# Side-chain changes in a minibinder against a DUF5655 protein

The target was a DUF5655 domain-containing protein from Bacteroidota.

Target sequence: MDKRTDEIIIRFENSWNNTEAFYRNLLEKHTGFNFVAPILEFIQELKNSGESKNFRLGTSMHTLIISRSVEHGLREDQKEIRIEKVNNLPDGFEYEVIMRQGKNVFRVYRVHNLNDEKVLNLLATLKETLID

Starting binder sequence: SAAAEGERLERSIFRFNSQFRRDSFPGVDLSDAEIALLRRWIAAFERIKGGLGPKQLSILEFFIEEVRALLAHAERHARAKQ

Folding the sequences together gives this model.
């Protein structure tokens, strides 16, 4: 395995560790955010399945961002997945899951939980995009 | 009311900060008007926080933490460009 691939994996792994720490701290310090605990569980499940080598994680407020960015996530030239826990969605939906690139929205799904096949399919689609 | 103003503040901060990532703050370049807006939000929170219920207070405390972090970074970035 070459040095560039090793460097990318290290950066991705660091982003997962930092994002886990972020959500743990949010849950510990801000009891109004107890509703995001399933996002931390989702991250941990994906990490245990090996996805931490395939994606960069980041956050915007309490929104989870999943990307293929090596350096940072302010990338208008890359697709990303955004997962937000949204209060008061109709029909028992609890999350909005959005694939976008800059201002261009490609998919918007509302799901009851993050194990939904639509979420897994978006991850598979994102994985096909270039790591850069 | 404090609660109503708090709801407006939550929406405004969330809409603005939804464009930024915590790990991407180094690339953020805010205008003077945006910096002034962040300062106004902090001041607004300080004025109303005593009248907020516990859940709303906890949410706004986190939102304002993120605003303060963004503001501090933006001010360091502006100074480094001089």
């Amino acid at each position: 395995m070459d040095k560039r691939t090793d460097e990318i994996i290290i950066r991705f792994e660091n982003s997962w560790n930092n994002t886990e720490a972020f959500y743990r701290n949010l849950l510990e310090k801000h009891t109004g955010f107890n509703f995001v605990a399933p996002i931390l569980e989702f991250i941990q499940e994906l990490k245990n399945s090996g996805e931490s080598k395939n994606f960069r994680l980041g956050t915007s407020m309490h929104t989870l961002i999943i990307s293929r960015s090596v350096e940072h996530g302010l990338r208008e030239d890359q697709k990303e997945i955004r997962i937000e826990k949204v209060n008061n969605l109709p029909d028992g939906f609890e999350y909005e899951v959005i694939m976008r690139q800059g201002k261009n929205v490609f998919r918007v799904y509302r799901v009851h939980n993050l194990n939904d096949e639509k979420v897994l399919n978006l991850l598979a689609t994102l994985k096909e995009t270039l790591i850069d | 009311s404090a609660a109503a103003e708090g709801e407006r503040l939550e929406r405004s901060i969330f809409r603005f900060n939804s464009q930024f990532r915590r790990d991407s703050f180094p690339g953020v370049d805010l205008s003077d008007a945006e910096i002034a807006l962040l300062r106004r939000w902090i001041a607004a929170f300080e004025r109303i926080k005593g009248g907020l219920g516990p859940k709303q207070l906890s949410i706004l405390e986190f939102f304002i933490e993120e605003v303060r972090a963004l503001l501090a970074h933006a001010e360091r970035h502006a100074r480094a460009k001089q």

All structures and outcomes described here were predicted, and none was measured.

## Round 1: Asn17Val

Asn17, in the binder's first helix, rested against target Met61 and made a backbone hydrogen bond to target Ser60. With valine there, the design scored far above the starting sequence and became the incumbent.

Val17 kept the Met61 contact but lost the hydrogen bond. Nearby, binder Asp23 gained a backbone hydrogen bond to target His72, and binder Arg21 no longer sat close to the like-charged target Arg82. A nonpolar neighbor probably suited the methionine, and reduced repulsion may also have helped.

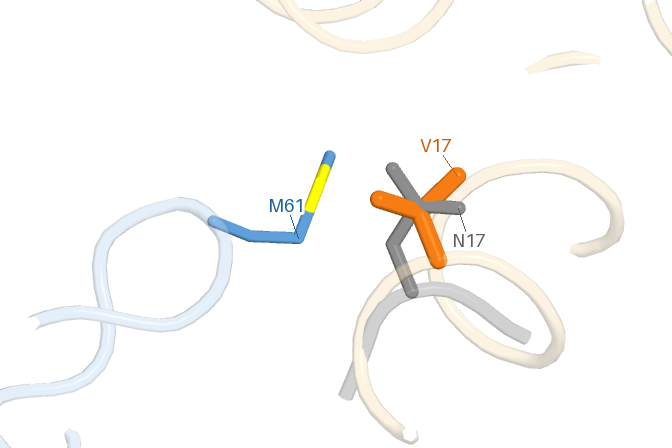
Asn17Val beside target Met61, with the old side chain in gray, the new one in orange and the target in blue. Each close-up shows one of several predicted models, with close polar atoms joined by dashes; some don't hold up in repeat predictions, and the text doesn't count them.

## Round 2: Phe63Ile

Isoleucine replaced Phe63, which reached from the binder's fourth helix to target Phe33, Met61 and His62. The predicted effect was strongly negative, and the change was dropped.

Ile63 touched only Met61. The shorter, branched side chain apparently could not span the patch that the ring had covered.

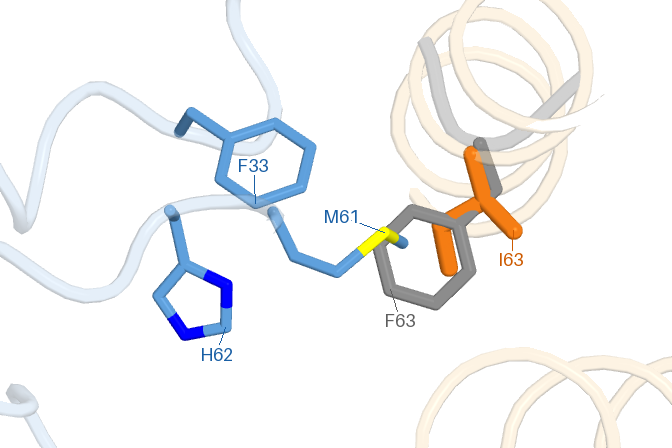
Phe63Ile with target Phe33, Met61 and His62.

## Round 3: Glu66Phe

Binder Glu66, a turn further along that helix, lay against target Met61. The phenylalanine variant was expected to be a much weaker binder, so the incumbent stood.

Phe66 still met Met61, but hydrogen bonds disappeared elsewhere, from binder Arg21 to target Gly73 and between the backbones of binder Arg22 and target Thr59. The bulky ring may have nudged the binder out of register.

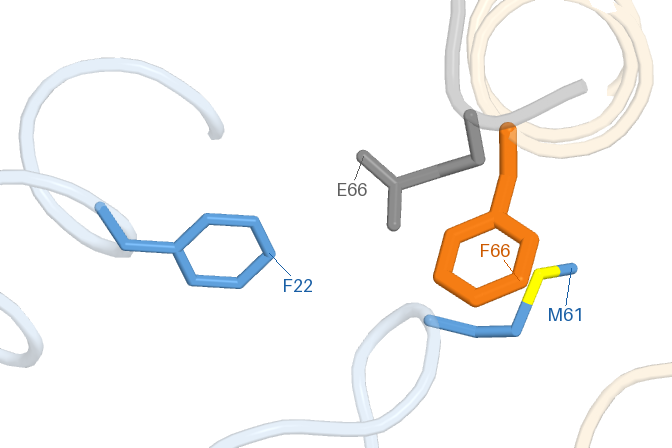
Glu66Phe with target Phe22 and Met61.

## Round 4: Phe63Leu

This round put leucine in place of binder Phe63, the ring contacting target Phe33, Met61 and His62. The variant scored far below the incumbent and was discarded.

Like isoleucine, leucine retained only Met61. That differently branched side chains lost the same partners suggested that hydrophobicity was not enough, and that the ring's reach or flat face mattered.

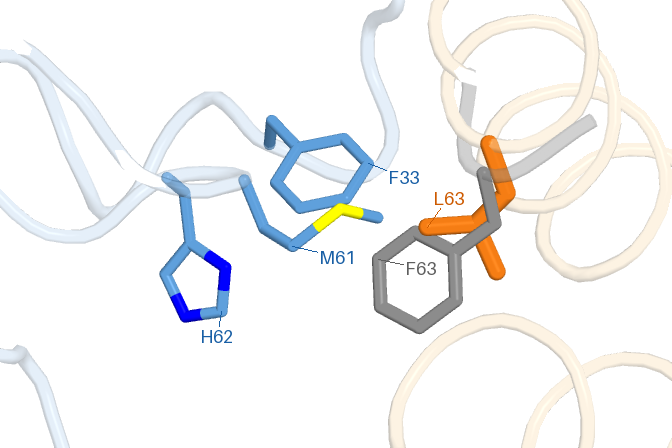
Phe63Leu with target Phe33, Met61 and His62.

## Round 5: Phe14Lys and Glu65Gln

In the incumbent, binder Phe14 leaned on target Met61 and His62, while binder Glu65 formed a salt bridge with target Lys29 and a hydrogen bond to His30. Changing both had a negative predicted effect, and neither change was kept.

Lys14 traded the ring's packing for a salt bridge with target Glu84, and Gln65 only grazed His30. Binder Ser58 also lost its backbone hydrogen bond to His30. The new charge pair seemingly did not repay these losses, though the cost could not be divided between the changes.

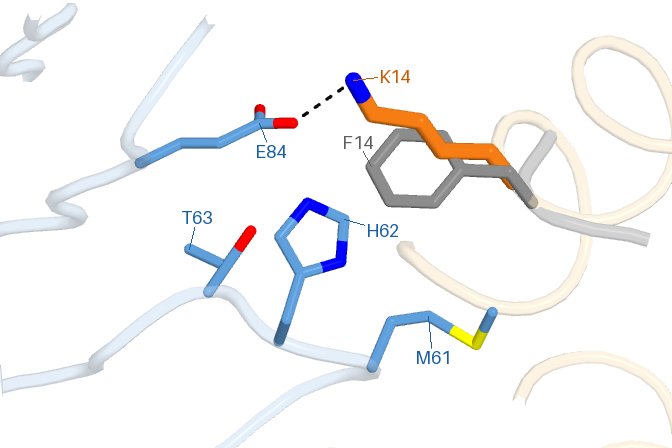
Phe14Lys with target Met61, His62, Thr63 and Glu84.

## Round 6: Glu65Tyr

Binder Glu65, the partner of target Lys29 and His30, was next changed alone, to tyrosine. This design scored below the incumbent, which stayed in place.

Tyr65 found no lasting contact with the target. A carboxylate probably suited this spot because it could both pair with lysine and accept a hydrogen bond from histidine.

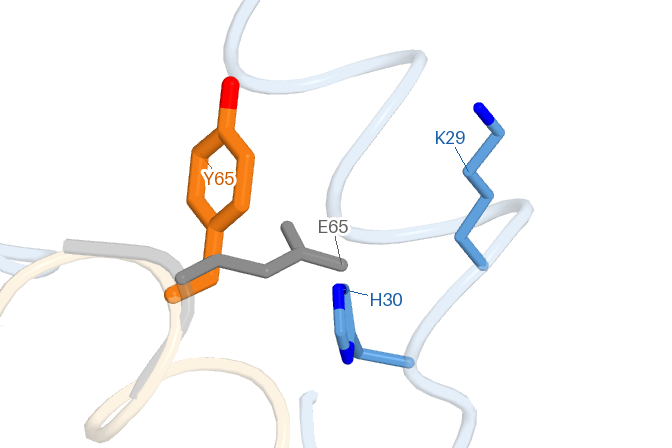
Glu65Tyr with target Lys29 and His30.

## Round 7: Arg21Pro and Gly27Gln

Arg21, in a binder loop, touched target Ile65 and hydrogen-bonded to the backbone of Gly73, but lay near the positively charged target Arg56. Gly27, in the binder's second helix, had no stable contact. The predicted effect of the pair was positive, and both joined Val17 in the new incumbent.

Pro21 nestled against target Ile65, Gly73 and Leu74, whereas Gln27 merely brushed target His72. Binder Val17 recovered the backbone hydrogen bond to target Ser60, although binder Asp23 let go of His72. Proline may have helped by removing repulsion and stiffening the loop, but neither change was tested alone.

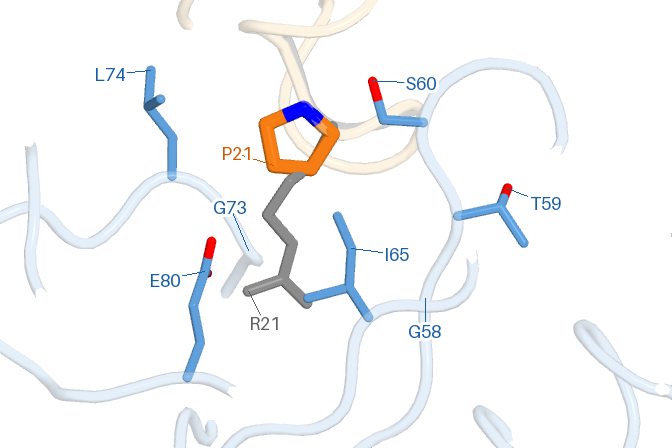
Arg21Pro with target Gly58, Thr59, Ser60, Ile65, Gly73, Leu74 and Glu80.

## Round 8: Phe62Ile

Phe62, in the binder's fourth helix, sat among target Phe22, Leu26, His30, Phe33 and Met61. Isoleucine there was expected to give a far weaker binder and was not adopted.

Ile62 no longer reached Phe22 or Met61, and binder Glu65 lost its hydrogen bond to His30. This largely nonpolar pocket seemed to need a large ring to fill it.

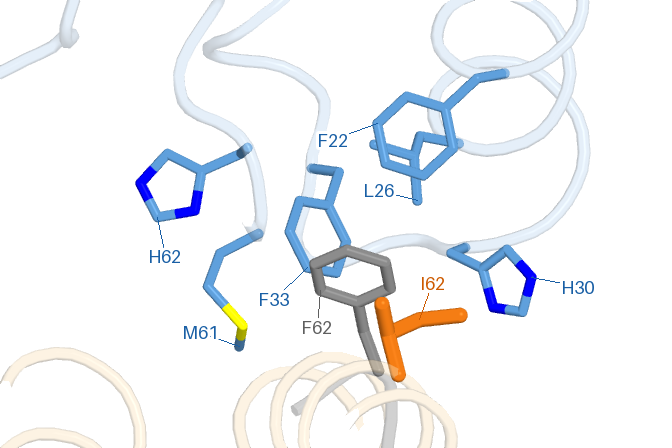
Phe62Ile with target Phe22, Leu26, His30, Phe33, Met61 and His62.

## Round 9: Phe14His and Pro21Asn

Binder Phe14 now contacted target Met61, His62 and Glu84, and binder Pro21 lay on target Ile65, Gly73 and Leu74. With histidine and asparagine in their places, the design scored below the incumbent and was set aside.

His14 hydrogen-bonded to Glu84 but gave up the packing, while Asn21 lost Leu74. Binder Glu65 regained its salt bridge with target Lys29. Reduced nonpolar contact at either changed position could have outweighed the polar gains.

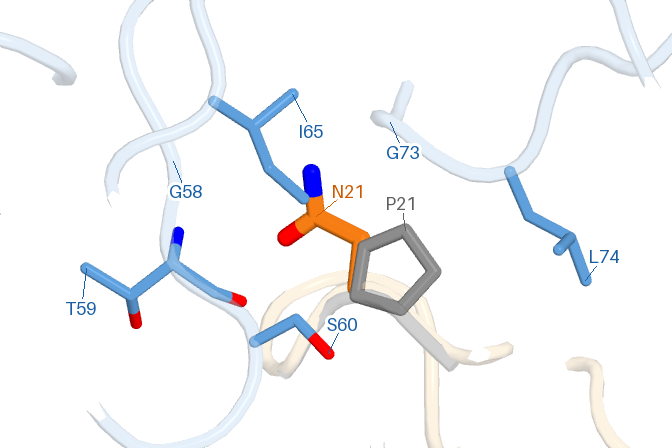
Pro21Asn with target Gly58, Thr59, Ser60, Ile65, Gly73 and Leu74.

## Round 10: Arg22Ser and Asp29Glu

Binder Arg22 held target Thr59 through a hydrogen bond between backbones, and Asp29, in a binder loop, had no regular partner on the target. The predicted effect of changing both was about neutral, so the incumbent remained.

Ser22 preserved the bond, and Glu29 also stayed clear of the target. Hydrogen bonding to the backbone of target Gly73 passed from binder Asp23 to Ser24, which also bonded to target Leu74. Position 22 probably tolerated serine because its contact ran through the main chain.

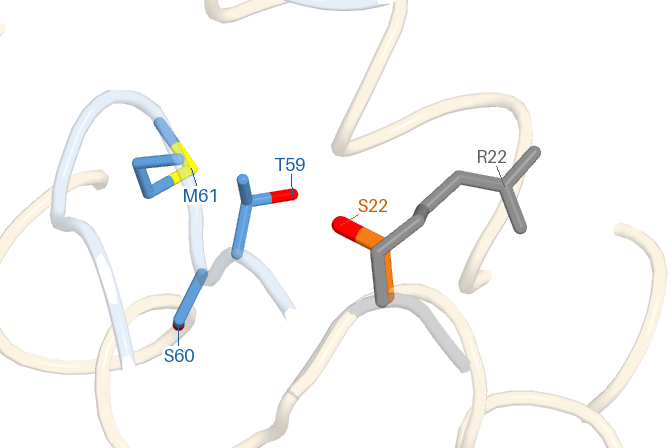
Arg22Ser with target Thr59, Ser60 and Met61.

## Round 11: Phe14Ala

Alanine removed the ring with which binder Phe14 touched target Met61, His62 and Glu84. The result was expected to be a weaker binder, and phenylalanine stayed.

Ala14 made no persistent contact. This single change gave more direct evidence that the ring's packing was useful, consistent with the earlier lysine and histidine variants.

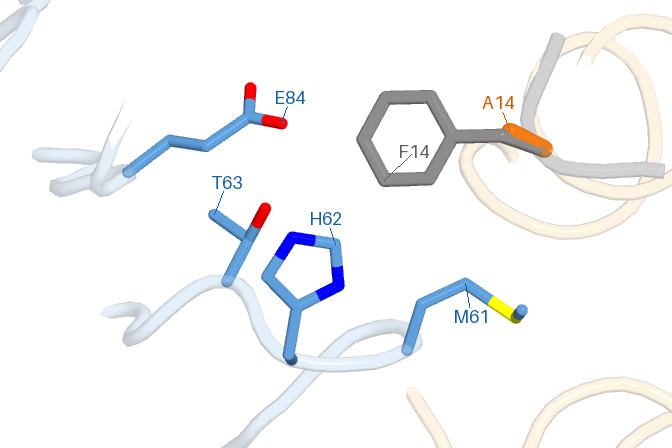
Phe14Ala with target Met61, His62, Thr63 and Glu84.

## Round 12: Arg22Asn and Glu66Tyr

Asparagine replaced binder Arg22, the backbone partner of target Thr59, and tyrosine replaced binder Glu66, next to target Met61. Together they scored far below the incumbent and were rejected.

Asn22 kept the backbone bond and added contacts with target Thr59, Ser60 and Met61, while Tyr66 still touched Met61. However, hydrogen bonds from binder Val17 to target Ser60 and from binder Asp23 to target Gly73 vanished. The resemblance to Glu66Phe suggested that a ring at position 66 was disruptive, although Asn22 may have contributed.

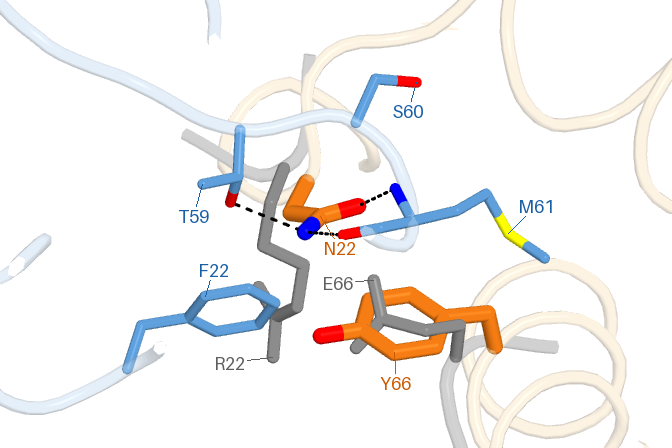
Arg22Asn and Glu66Tyr with target Phe22, Thr59, Ser60 and Met61.

## Round 13: Phe20Met and Ile59Leu

Phe20, in a binder loop, made a backbone hydrogen bond to target Ser60, and Ile59, in the binder's fourth helix, covered target Gly32 and Phe33. The combined predicted effect was negative, leaving the incumbent unchanged.

Met20 maintained the bond, but Leu59 lost Gly32, even as binder Phe62 picked up target His62. Isoleucine's branching may have fitted better over the glycine, though an effect of losing the Phe20 ring could not be excluded.

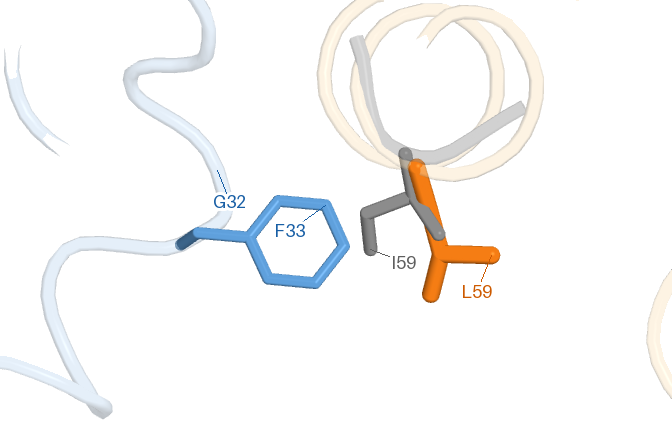
Ile59Leu with target Gly32 and Phe33.

## Round 14: Gln19Lys and Gln27Thr

Binder Gln19 only skimmed target Ser60, Leu74 and Arg82, as binder Gln27 did target His72. The double variant scored about level with the incumbent and did not replace it.

Lys19 added a faint contact with target Arg100, Thr27 lightly touched Leu74, and binder Asp23 settled against His72. Both changed positions were probably too peripheral for these substitutions to matter.

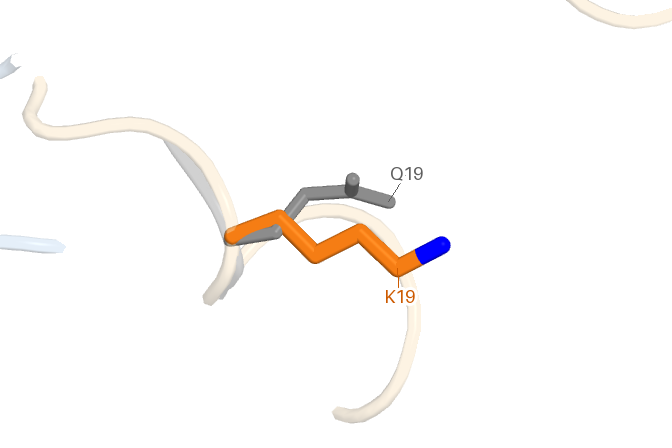
Gln19Lys, with no target residue near enough to be drawn.

## Round 15: Asp23His and Phe62Asn

Binder Asp23 formed a salt bridge with target Arg56 and a hydrogen bond to the Gly73 backbone. Binder Phe62 filled the pocket of target Phe22, Leu26, His30, Phe33 and Met61. Replacing both had a strongly negative predicted effect, and the incumbent was retained.

The variant could not be placed reliably on the target, so its contacts were unknown. Removing a charge pair while putting a small polar group into a nonpolar pocket plausibly undermined both parts of the interface.

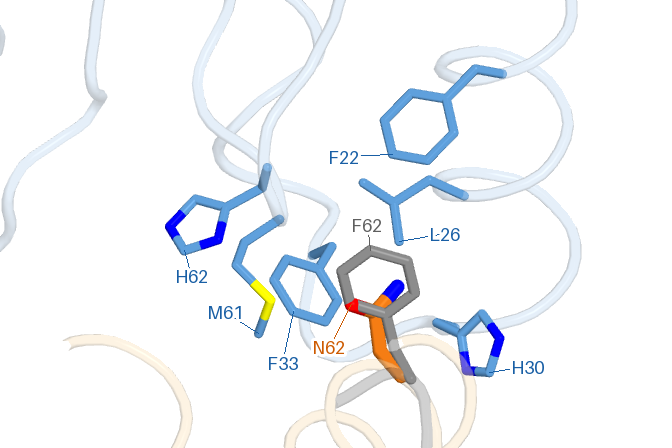
Phe62Asn, with the variant laid onto the incumbent's pose, beside target Phe22, Leu26, His30, Phe33, Met61 and His62.

## Round 16: Ile13Met and Glu66Pro

Binder Ile13 made glancing contact with target Met61, against which binder Glu66 also rested. With methionine and proline in these positions, the design was expected to be a weaker binder and was not carried forward.

Both new residues met Met61 much as before. Binder Ser58 lost its hydrogen bond to target Gly32 and gained one to target His30, while binder Glu65 lost its own to His30. Proline lacks the amide hydrogen that a helix relies on and may have distorted the fourth helix, but its effect was not isolated.

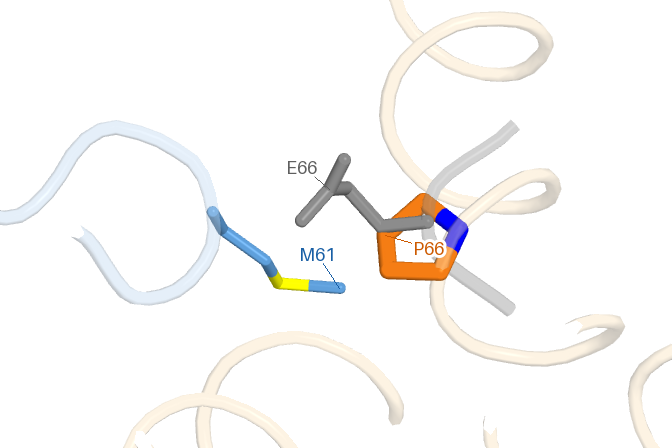
Glu66Pro with target Met61.

## The final design and what the target wanted

The best design was the incumbent from round 7, carrying Asn17Val, Arg21Pro and Gly27Gln. It scored far above the start, and its interface was predicted with confidence.

Final binder sequence: SAAAEGERLERSIFRFVSQFPRDSFPQVDLSDAEIALLRRWIAAFERIKGGLGPKQLSILEFFIEEVRALLAHAERHARAKQ

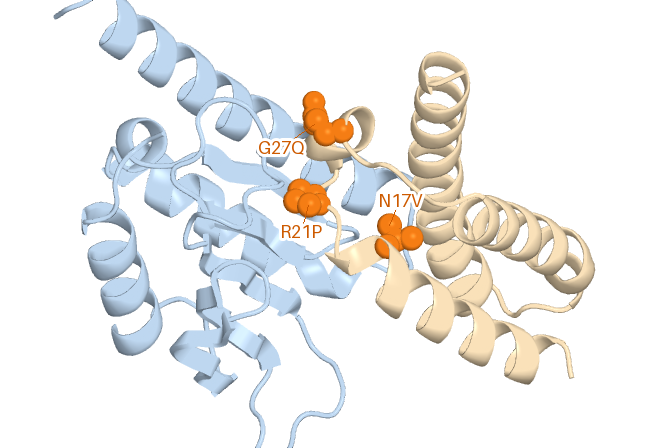
The whole final complex, with the target in pale blue, the binder in pale orange and the side chains that differ from the start as orange spheres.

The predictions favored a nonpolar cover over target Met61 and Phe33. Phenylalanine at binder positions 62 and 63 was central, since the aliphatic replacements lost reach at large cost. Phenylalanine at 14 and a small nonpolar valine at 17 completed the packing around Met61. On the less direct evidence of paired changes, the predictions also favored isoleucine at 59 and proline at 21, where the target offered Ile65 and Leu74 close to its own arginines.

Around this core, the favored design kept acidic side chains at binder positions 23, facing target Arg56, and 65, near target Lys29 and His30. It also kept backbone hydrogen bonds from binder positions 17, 18, 20 and 22 to the target strand at Thr59 and Ser60, and bonds from binder Ser58 to the target loop from His30 to Gly32. Binder positions 19, 27 and 29 accepted the polar alternatives tried, and 22 accepted serine.

The predictions argued against shrinking the rings at binder positions 14, 62 and 63 or making them polar, removing the acid at 65, and placing an aromatic ring, or probably proline, at 66. A positive charge at 21 also seemed best avoided. Variants that gained a polar bond while giving up nonpolar packing at 14 scored below the incumbent, so new polar contacts appeared worth seeking only where that packing stayed intact.